# Side-chain swaps in a minibinder against a cupin domain

The target is a cupin type-2 domain-containing protein from Chloroflexota.

Target sequence: MEIINVFDTRIPWGTSAHHIATRFKDLGVEGATNGVKMLFVEIAPGGRIMLHAHGAEVFFVLEGQGRFTIEHEEADILPGDRIIVPRGHIQGVTNTGDAPLRLLAVQPPSGWRFLFWHVRALLRRLWR

Starting binder sequence: MSEKDKKVLESMELMKKKAKEAIKEGLKKGLSPLKTIVIAFLKLKKKEPSFVKLAGDEESKEFDVDDMIDIVLDVFVEEYFKSLANN

In silico complex, binder last:
């Protein structure tokens, strides 16, 4: 049995290029679940995840408040909300409150992501 | 939605549209999946300055290479399975 608390300081924080005052913890479930990714996401007041698109993603709002964008639609989000971003849909989220906006992000297994690993490496080389 | 966000959204929609056009063309020509993906990616790479300009974000961030890769691969999967379903 493995129990992980997202507030454990031993779990490292990461960031990405789309993050403004945003950080995440990879909860390390991918190996045991054959490709499920689960991230704990924290967006500071005034922070956001800028518009981007990738594989499907499900969010669950744990704490705080924000505004979520999917394509041309926007909605306020509150604790207890579940948001589905279909694969390839443009998404973004902004913290609209005075406290951290905390989300659980789940990316389902994508056989295409694993099958395309070598193709992805090739494309990165061609980017130069 | 801010005006900047609207421009970024328009730029990303154009990128998806261009990827879709290139992928549909490659599949119609009977190109291999790999060749279709590579050609679409190179077309997006060539147009990268135009996407940045349309988004109005010339000074802060170029589109991440992984963003373009994700778009191409996601569009390829969708179009490939559409082509199989129609055959």
């Amino acid at each position: 049995m493995e129990i992980i608390n997202v507030f454990d300081t031993r779990i490292p924080w990461g960031t990405s290029a789309h993050h403004i005052a945003t950080r995440f913890k990879d909860l390390g479930v991918e190996g045991a679940t054959n490709g499920v990714k689960m991230l704990f996401v924290e967006i500071a007041p005034g922070g956001r995840i800028m518009l981007h698109a990738h594989g499907a993603e499900v969010f669950f709002v744990l704490e705080g408040q924000g505004r979520f964008t999917i394509e041309h639609e926007e909605a306020d989000i509150l604790p207890g909300d579940r948001i589905i971003v279909p694969r390839g849909h443009i998404q973004g989220v902004t913290n609209t409150g005075d406290a951290p906006l905390r989300l659980l992000a789940v990316q389902p297994p994508s056989g295409w992501r694993f099958l395309f690993w070598h193709v992805r490496a090739l494309l990165r080389r061609l980017w130069r | 939605m801010s005006e900047k966000d609207k421009k970024v959204l328009e730029s990303m929609e154009l990128m998806k549209k261009k990827a879709k056009e290139a992928i549909k063309e490659g599949l119609k020509k009977g190109l291999s999946p790999l060749k279709t993906i590579v050609i679409a990616f190179l077309k997006l790479k060539k147009k990268e300055p135009s996407f940045v300009k349309l988004a109005g974000d010339e000074e802060s961030k170029e589109f991440d290479v992984d963003d373009m890769i994700d778009i191409v691969l996601d569009v390829f999967v969708e179009e490939y399975f559409k082509s199989l379903a129609n055959n």

All structures and binding outcomes here are computed predictions, and none has been measured.

## 1. Positions 13 and 66

Binder Glu13 hydrogen-bonds to target His72, while binder Asp66 forms salt bridges with target Arg120 and Arg124. Is changing glutamate 13 to aspartate and aspartate 66 to proline likely to strengthen binding?

Prediction: No, it probably weakens it greatly, and no reliable complex emerges. Proline removes the charge that pairs with the arginines and may distort helix 3, while the shorter aspartate may fall short of His72.

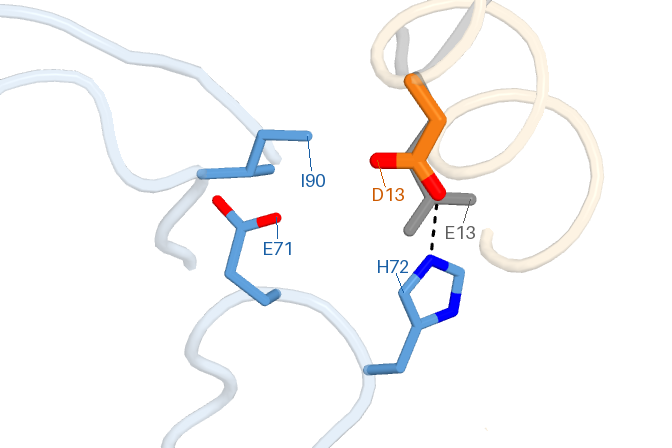
Glutamate 13 to aspartate beside target Glu71, His72 and Ile90, with the old side chain gray, the new one orange and target residues blue. Dashes in these pictures mark polar contacts in a single prediction; some don't hold up in repeat predictions, and the text doesn't count them.

## 2. Positions 8 and 70

Binder Val8 rests on target Leu51, and binder Asp70 lies against target His54 while pairing with Arg120. Would replacing the parent sequence with a variant taking valine 8 to isoleucine and aspartate 70 to histidine improve our hit?

Prediction: No, a setback, with no dependable binding pose. Histidine's ring may fit poorly between His54 and Arg120, or isoleucine may crowd Leu51.

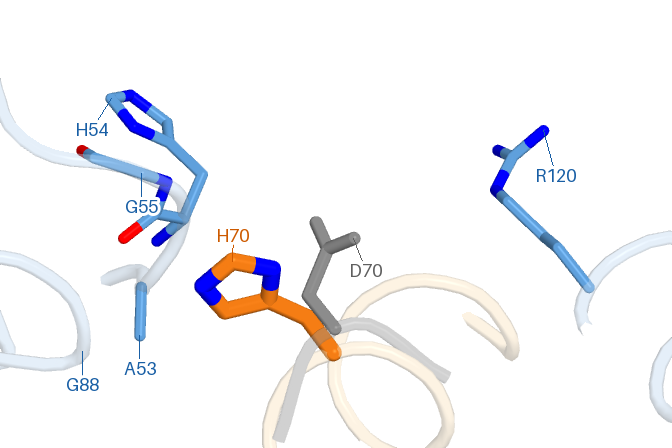
Aspartate 70 to histidine, with target Ala53, His54, Gly55, Gly88 and Arg120.

## 3. Positions 5 and 69

Consider aspartate 5 to serine and isoleucine 69 to alanine. Binder Asp5 pairs with target Arg48 and touches Leu51, while binder Ile69 sits against target Arg120, Leu123 and Arg124. Do the swaps raise, lower or preserve binding?

Prediction: They lower it sharply, leaving the binder's placement uncertain. Both side chains shrink, which plausibly costs a salt bridge at one site and hydrophobic packing at the other.

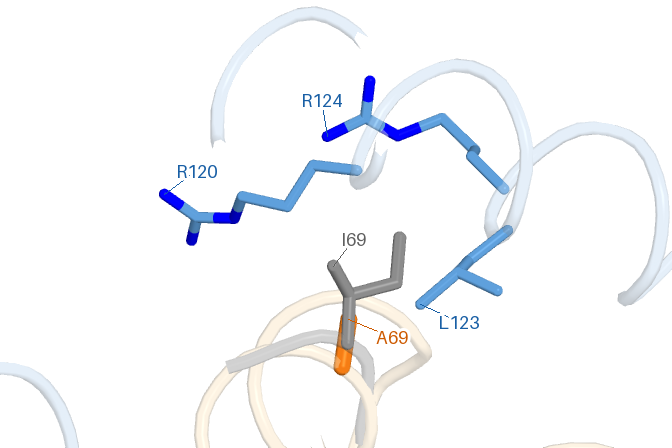
Isoleucine 69 to alanine, with target Arg120, Leu123 and Arg124.

## 4. Positions 1 and 61

Binder Met1 lies against target Glu74 and makes a backbone hydrogen bond with it. Binder Lys61, in a loop, only grazes target Ala17, His18 and Met50. How do methionine 1 to leucine and lysine 61 to isoleucine alter recognition of the target?

Prediction: Recognition worsens greatly, and no convincing complex forms. The modest original contacts do not explain so large a loss.

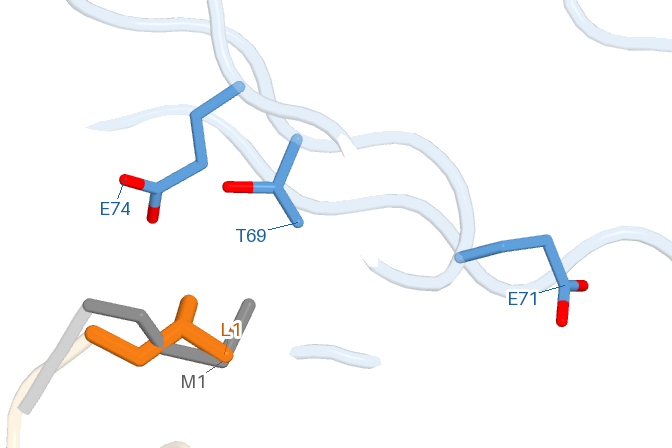
Methionine 1 to leucine, with target Thr69, Glu71 and Glu74.

## 5. Positions 16 and 73

Binder Lys16 pairs with target Glu71, hydrogen-bonds to the Gly88 backbone and touches Ile90. Binder Leu73 meets target Phe116. Judge the variant with lysine 16 to tyrosine and leucine 73 to tyrosine: does binding drop?

Prediction: Yes, it drops, and the pose is unresolved. Tyr16 has no positive charge to offer Glu71, and Tyr73 may push a hydroxyl into a greasy patch.

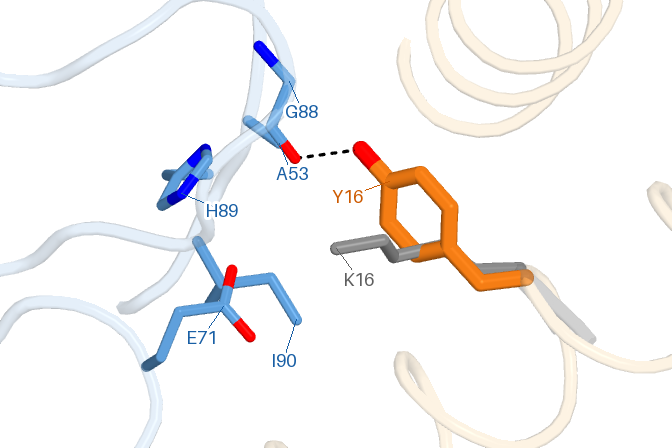
Lysine 16 to tyrosine, with target Ala53, Glu71, Gly88, His89 and Ile90.

## 6. Positions 65 and 73

Binder Val65 touches target Trp127, and binder Leu73 touches target Phe116. Is changing valine 65 to isoleucine and leucine 73 to methionine likely to strengthen binding?

Prediction: No, it probably weakens it. Ile65 keeps Trp127 and adds Arg124, Met73 still meets Phe116, and binder Ile37 shifts from target Phe116 to Val119. These small changes give no clear cause, though flexible methionine may cost more to hold in place.

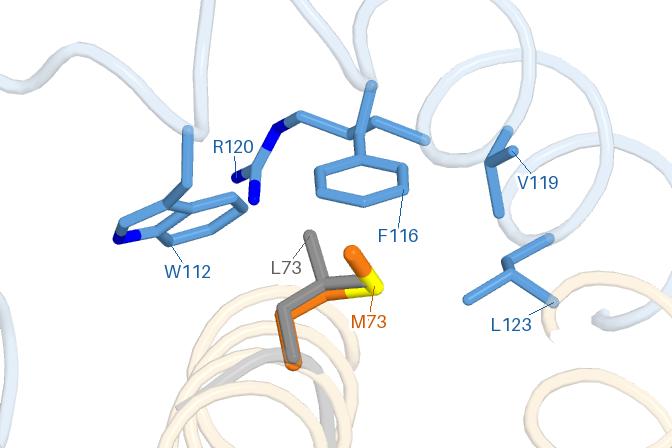
Leucine 73 to methionine, with target Trp112, Phe116, Val119, Arg120 and Leu123.

## 7. Positions 34 and 61

Binder Leu34, in helix 2, leans on target Val119, while binder Lys61 sits at the interface's fringe. Would a variant with leucine 34 to methionine and lysine 61 to isoleucine improve on the parent sequence?

Prediction: No, a large setback, without a trustworthy pose. Both variants containing Ile61 fare badly, perhaps because the binder's loop prefers a polar residue, but neither tests that swap alone.

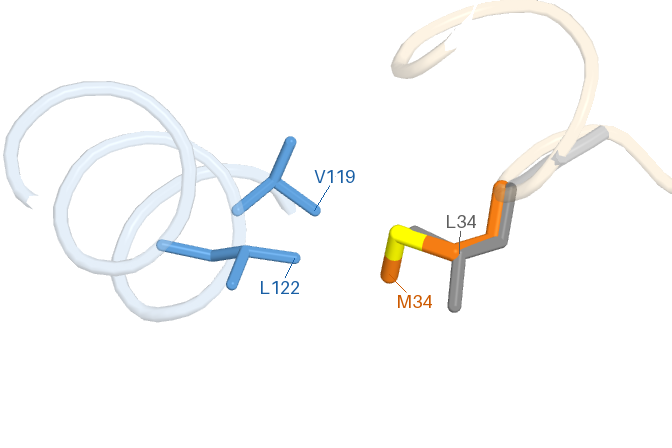
Leucine 34 to methionine, with target Val119 and Leu122.

## 8. Positions 16 and 73

Consider lysine 16 to arginine and leucine 73 to phenylalanine. Binder Lys16 engages target Glu71, Gly88 and Ile90, and binder Leu73 contacts target Phe116. Do the swaps raise, lower or preserve binding?

Prediction: They raise it, and this variant becomes the parent sequence. Arg16 keeps the Glu71 salt bridge and the Gly88 hydrogen bond but leaves Ile90. Phe73 spreads across target Phe116, Val119, Arg120 and Leu123, while binder Ile37 loses Phe116 and Leu123. The ring plausibly covers this helical face better than leucine, though the two swaps share the credit.

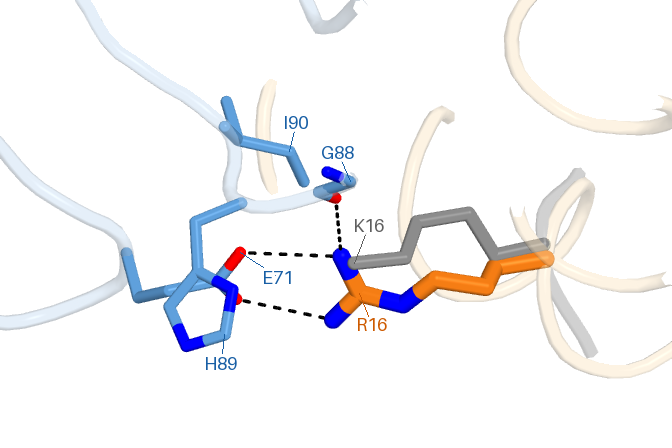
Lysine 16 to arginine, with target Glu71, Gly88, His89 and Ile90.

## 9. Positions 12 and 35

Binder Met12 nestles among target Leu51, His52 and Ile90, whereas binder Lys35 has no lasting target contact. How do methionine 12 to phenylalanine and lysine 35 to glutamate alter recognition?

Prediction: Recognition worsens greatly, with no reliable docking. A rigid ring may not fit where methionine can bend, and the charge reversal could also unsettle the binder's helix 2.

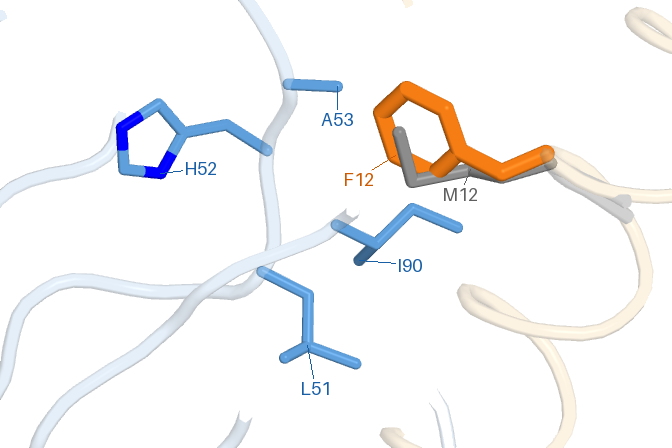
Methionine 12 to phenylalanine, with target Leu51, His52, Ala53 and Ile90.

## 10. Positions 34 and 42

Binder Leu34 and Leu42 contact target Val119 and Leu126, respectively. Judge the variant with leucine 34 to asparagine and leucine 42 to phenylalanine: does binding drop?

Prediction: Yes, it drops steeply, and the complex is uncertain. Polar asparagine is a poor partner for valine, and phenylalanine may crowd Leu126. With methionine at 34 also in a losing variant, leucine's shape may matter as well as its greasiness.

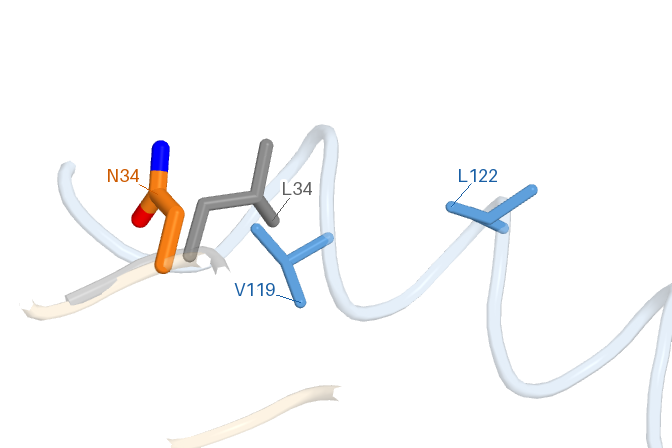
Leucine 34 to asparagine, with target Val119 and Leu122.

## 11. Positions 9 and 73

Binder Leu9 touches target Glu71, His72 and Ile90, and binder Phe73 covers target Phe116, Val119, Arg120 and Leu123. Is changing leucine 9 to isoleucine and phenylalanine 73 to methionine likely to strengthen binding?

Prediction: No, it probably weakens it. Ile9 trades Glu71 for Leu51, and Met73 retains only Phe116 and Val119. Binder Tyr80 also loses target Trp112, and binder Asp5 nears the like-charged target Glu74. Reduced coverage at 73 is one plausible cause.

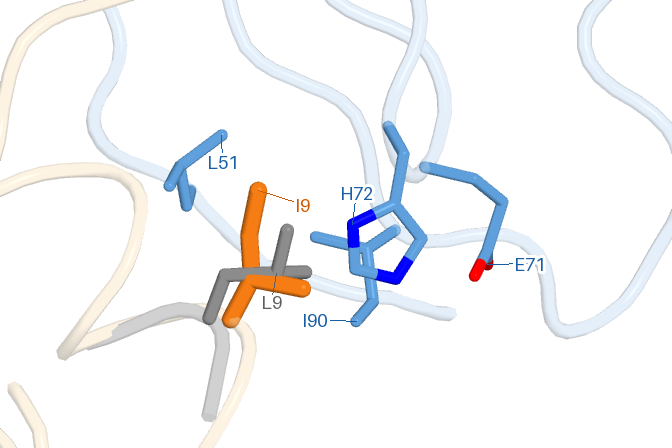
Leucine 9 to isoleucine, with target Leu51, Glu71, His72 and Ile90.

## 12. Positions 65 and 81

Binder Val65 and Phe81 rest on target Trp127 and Trp112, respectively. Would a variant with valine 65 to glutamate and phenylalanine 81 to glutamate improve on the parent sequence?

Prediction: No, it is a lateral change, and the parent sequence stays. Glu65 still lies against Trp127, and Glu81 hydrogen-bonds to Trp112. Glutamate's carbon stem can pack while its tip stays polar, which may explain the tolerance.

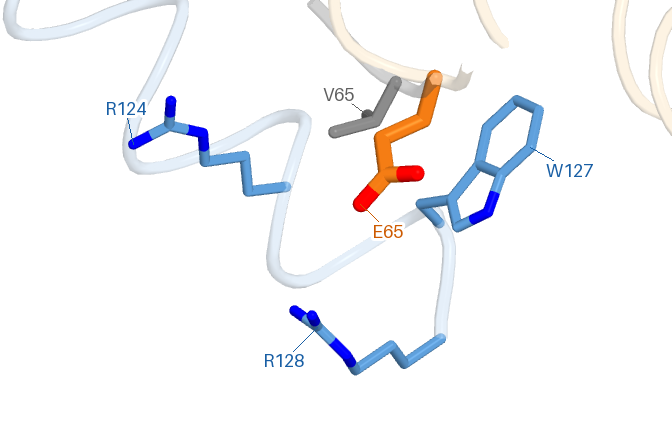
Valine 65 to glutamate, with target Arg124, Trp127 and Arg128.

## 13. Positions 13 and 65

Consider glutamate 13 to isoleucine and valine 65 to phenylalanine. Binder Glu13 hydrogen-bonds to target His72 but sits near the negative Glu71, and binder Val65 touches target Trp127. Do the swaps raise, lower or preserve binding?

Prediction: They roughly preserve it, so the parent sequence is kept. Ile13 sheds both the repulsion and the hydrogen bond, scarcely reaching the target. Phe65 adds Arg120, Leu123 and Arg124, but binder Lys45 loses its hydrogen bonds to the backbone of target Leu126 and Trp127. Gains and losses may cancel.

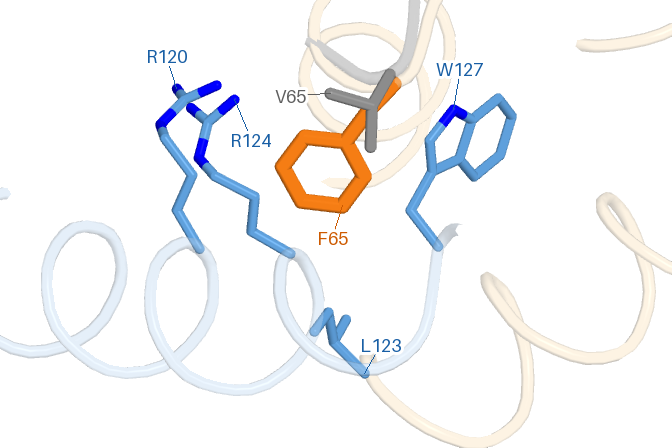
Valine 65 to phenylalanine, with target Arg120, Leu123, Arg124 and Trp127.

## 14. Positions 69 and 74

Binder Ile69 contacts target Arg120 and Leu123, and binder Asp74 contacts target Arg87 and Gly88. How do isoleucine 69 to tryptophan and aspartate 74 to tyrosine alter recognition?

Prediction: Recognition worsens. Trp69 extends to Phe116 and Val119, while Tyr74 lies against His54, Gly55 and Arg87 and hydrogen-bonds to the Gly55 backbone. However, binder Phe73 loses Val119 and Arg120, suggesting that tryptophan competes for its space. Removing a negative charge beside Arg87 may also hurt.

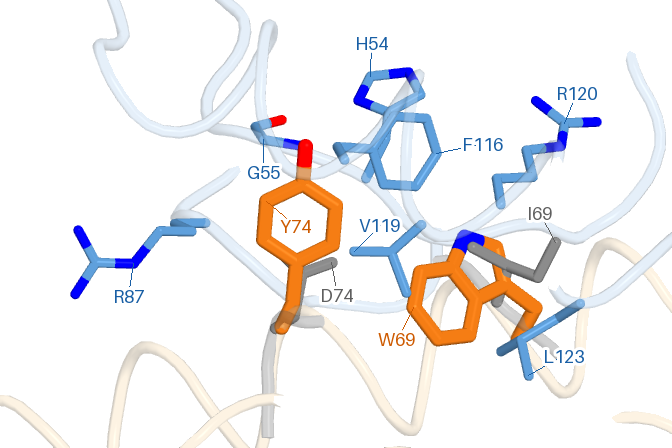
Aspartate 74 to tyrosine and isoleucine 69 to tryptophan, with target His54, Gly55, Arg87, Phe116, Val119, Arg120 and Leu123.

## 15. Positions 16 and 48

Binder Arg16 engages target Glu71 and the Gly88 backbone, and binder Glu48 lies against target Trp127. Judge the variant with arginine 16 to leucine and glutamate 48 to aspartate: does binding drop?

Prediction: Yes, it drops sharply, with no credible pose. Leucine can make neither of arginine's polar interactions, echoing the charge loss with Tyr16. Aspartate may also be too short to reach Trp127.

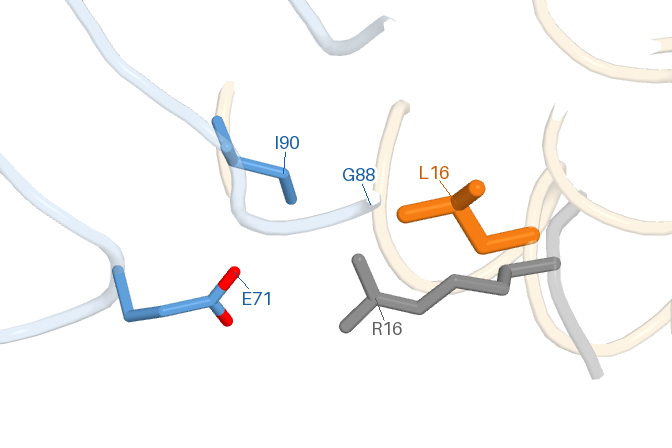
Arginine 16 to leucine, with target Glu71, Gly88 and Ile90.

## 16. Positions 70 and 81

Binder Asp70 touches target His54 and pairs with Arg120, while binder Phe81 rests on target Trp112. Is changing aspartate 70 to asparagine and phenylalanine 81 to glutamate likely to strengthen binding?

Prediction: Yes, likely by a large margin, and both swaps are carried forward. Asn70 stays against His54 and hydrogen-bonds to Arg120 and the Ala53 backbone, while Glu81 forms a salt bridge with Arg87. Unlike aspartate, asparagine can donate as well as accept hydrogen bonds, which may suit this site. Glu81 also appears in the neutral variant 12, without that bridge, so the gain may depend on the combination.

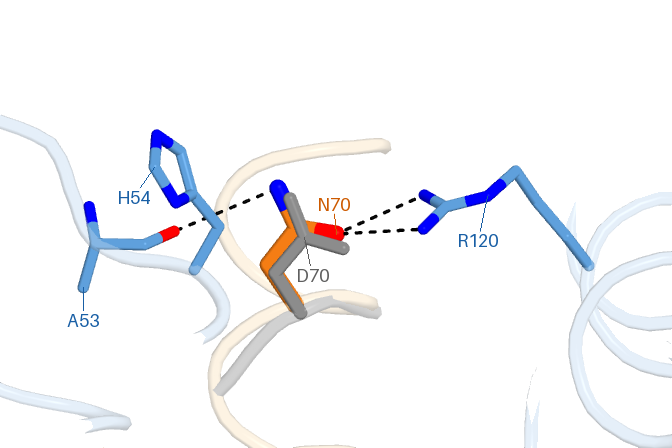
Aspartate 70 to asparagine, with target Ala53, His54 and Arg120.

## What this target wants from a binder

Variant 16 is the best design, predicted to bind far better than the start through a confidently modelled interface. It carries lysine 16 to arginine, aspartate 70 to asparagine, leucine 73 to phenylalanine and phenylalanine 81 to glutamate.

Final binder sequence: MSEKDKKVLESMELMRKKAKEAIKEGLKKGLSPLKTIVIAFLKLKKKEPSFVKLAGDEESKEFDVDDMINIVFDVFVEEYEKSLANN

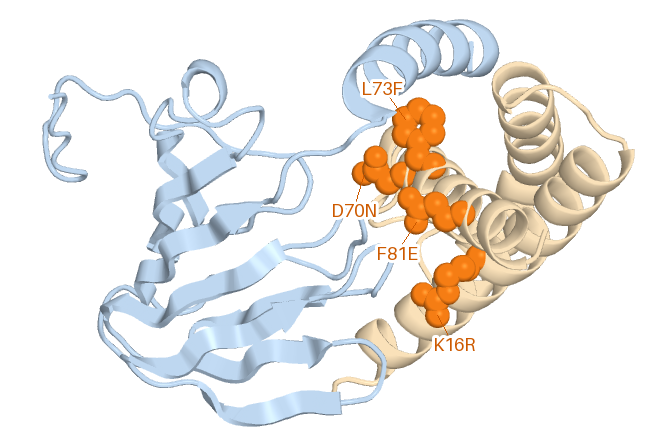
The whole final complex, with the target pale blue, the binder pale orange and side chains that differ from the start as orange spheres.

The predictions favor hydrophobic coverage of the target's helical surface from Trp112 to Trp127. Binder Leu34, Phe41, Leu42, Ile69, Phe73, Phe76, Val77 and Tyr80 supply it, with a medium-sized side chain at 69 beside a nonpolar ring at 73. Binder Val8, Leu9 and Met12 cover a second patch around target Leu51 and Ile90.

Around these patches, they favor matched polar partners: a positive residue at binder position 16 for target Glu71, and acids at 5, 66 and 81 for target Arg48, the Arg120 and Arg124 pair, and Arg87, respectively. At binder position 70, a small amide links target Ala53 and Arg120. Binder position 65 appears more tolerant.

Because every swap comes paired, the cautions are tentative. The predictions argue against uncharged residues at binder position 16, proline at 66, alanine or tryptophan at 69, methionine at 73, isoleucine at 61, phenylalanine at 12 and replacing Leu34. Added bulk is best avoided where it displaces a well-placed neighbor.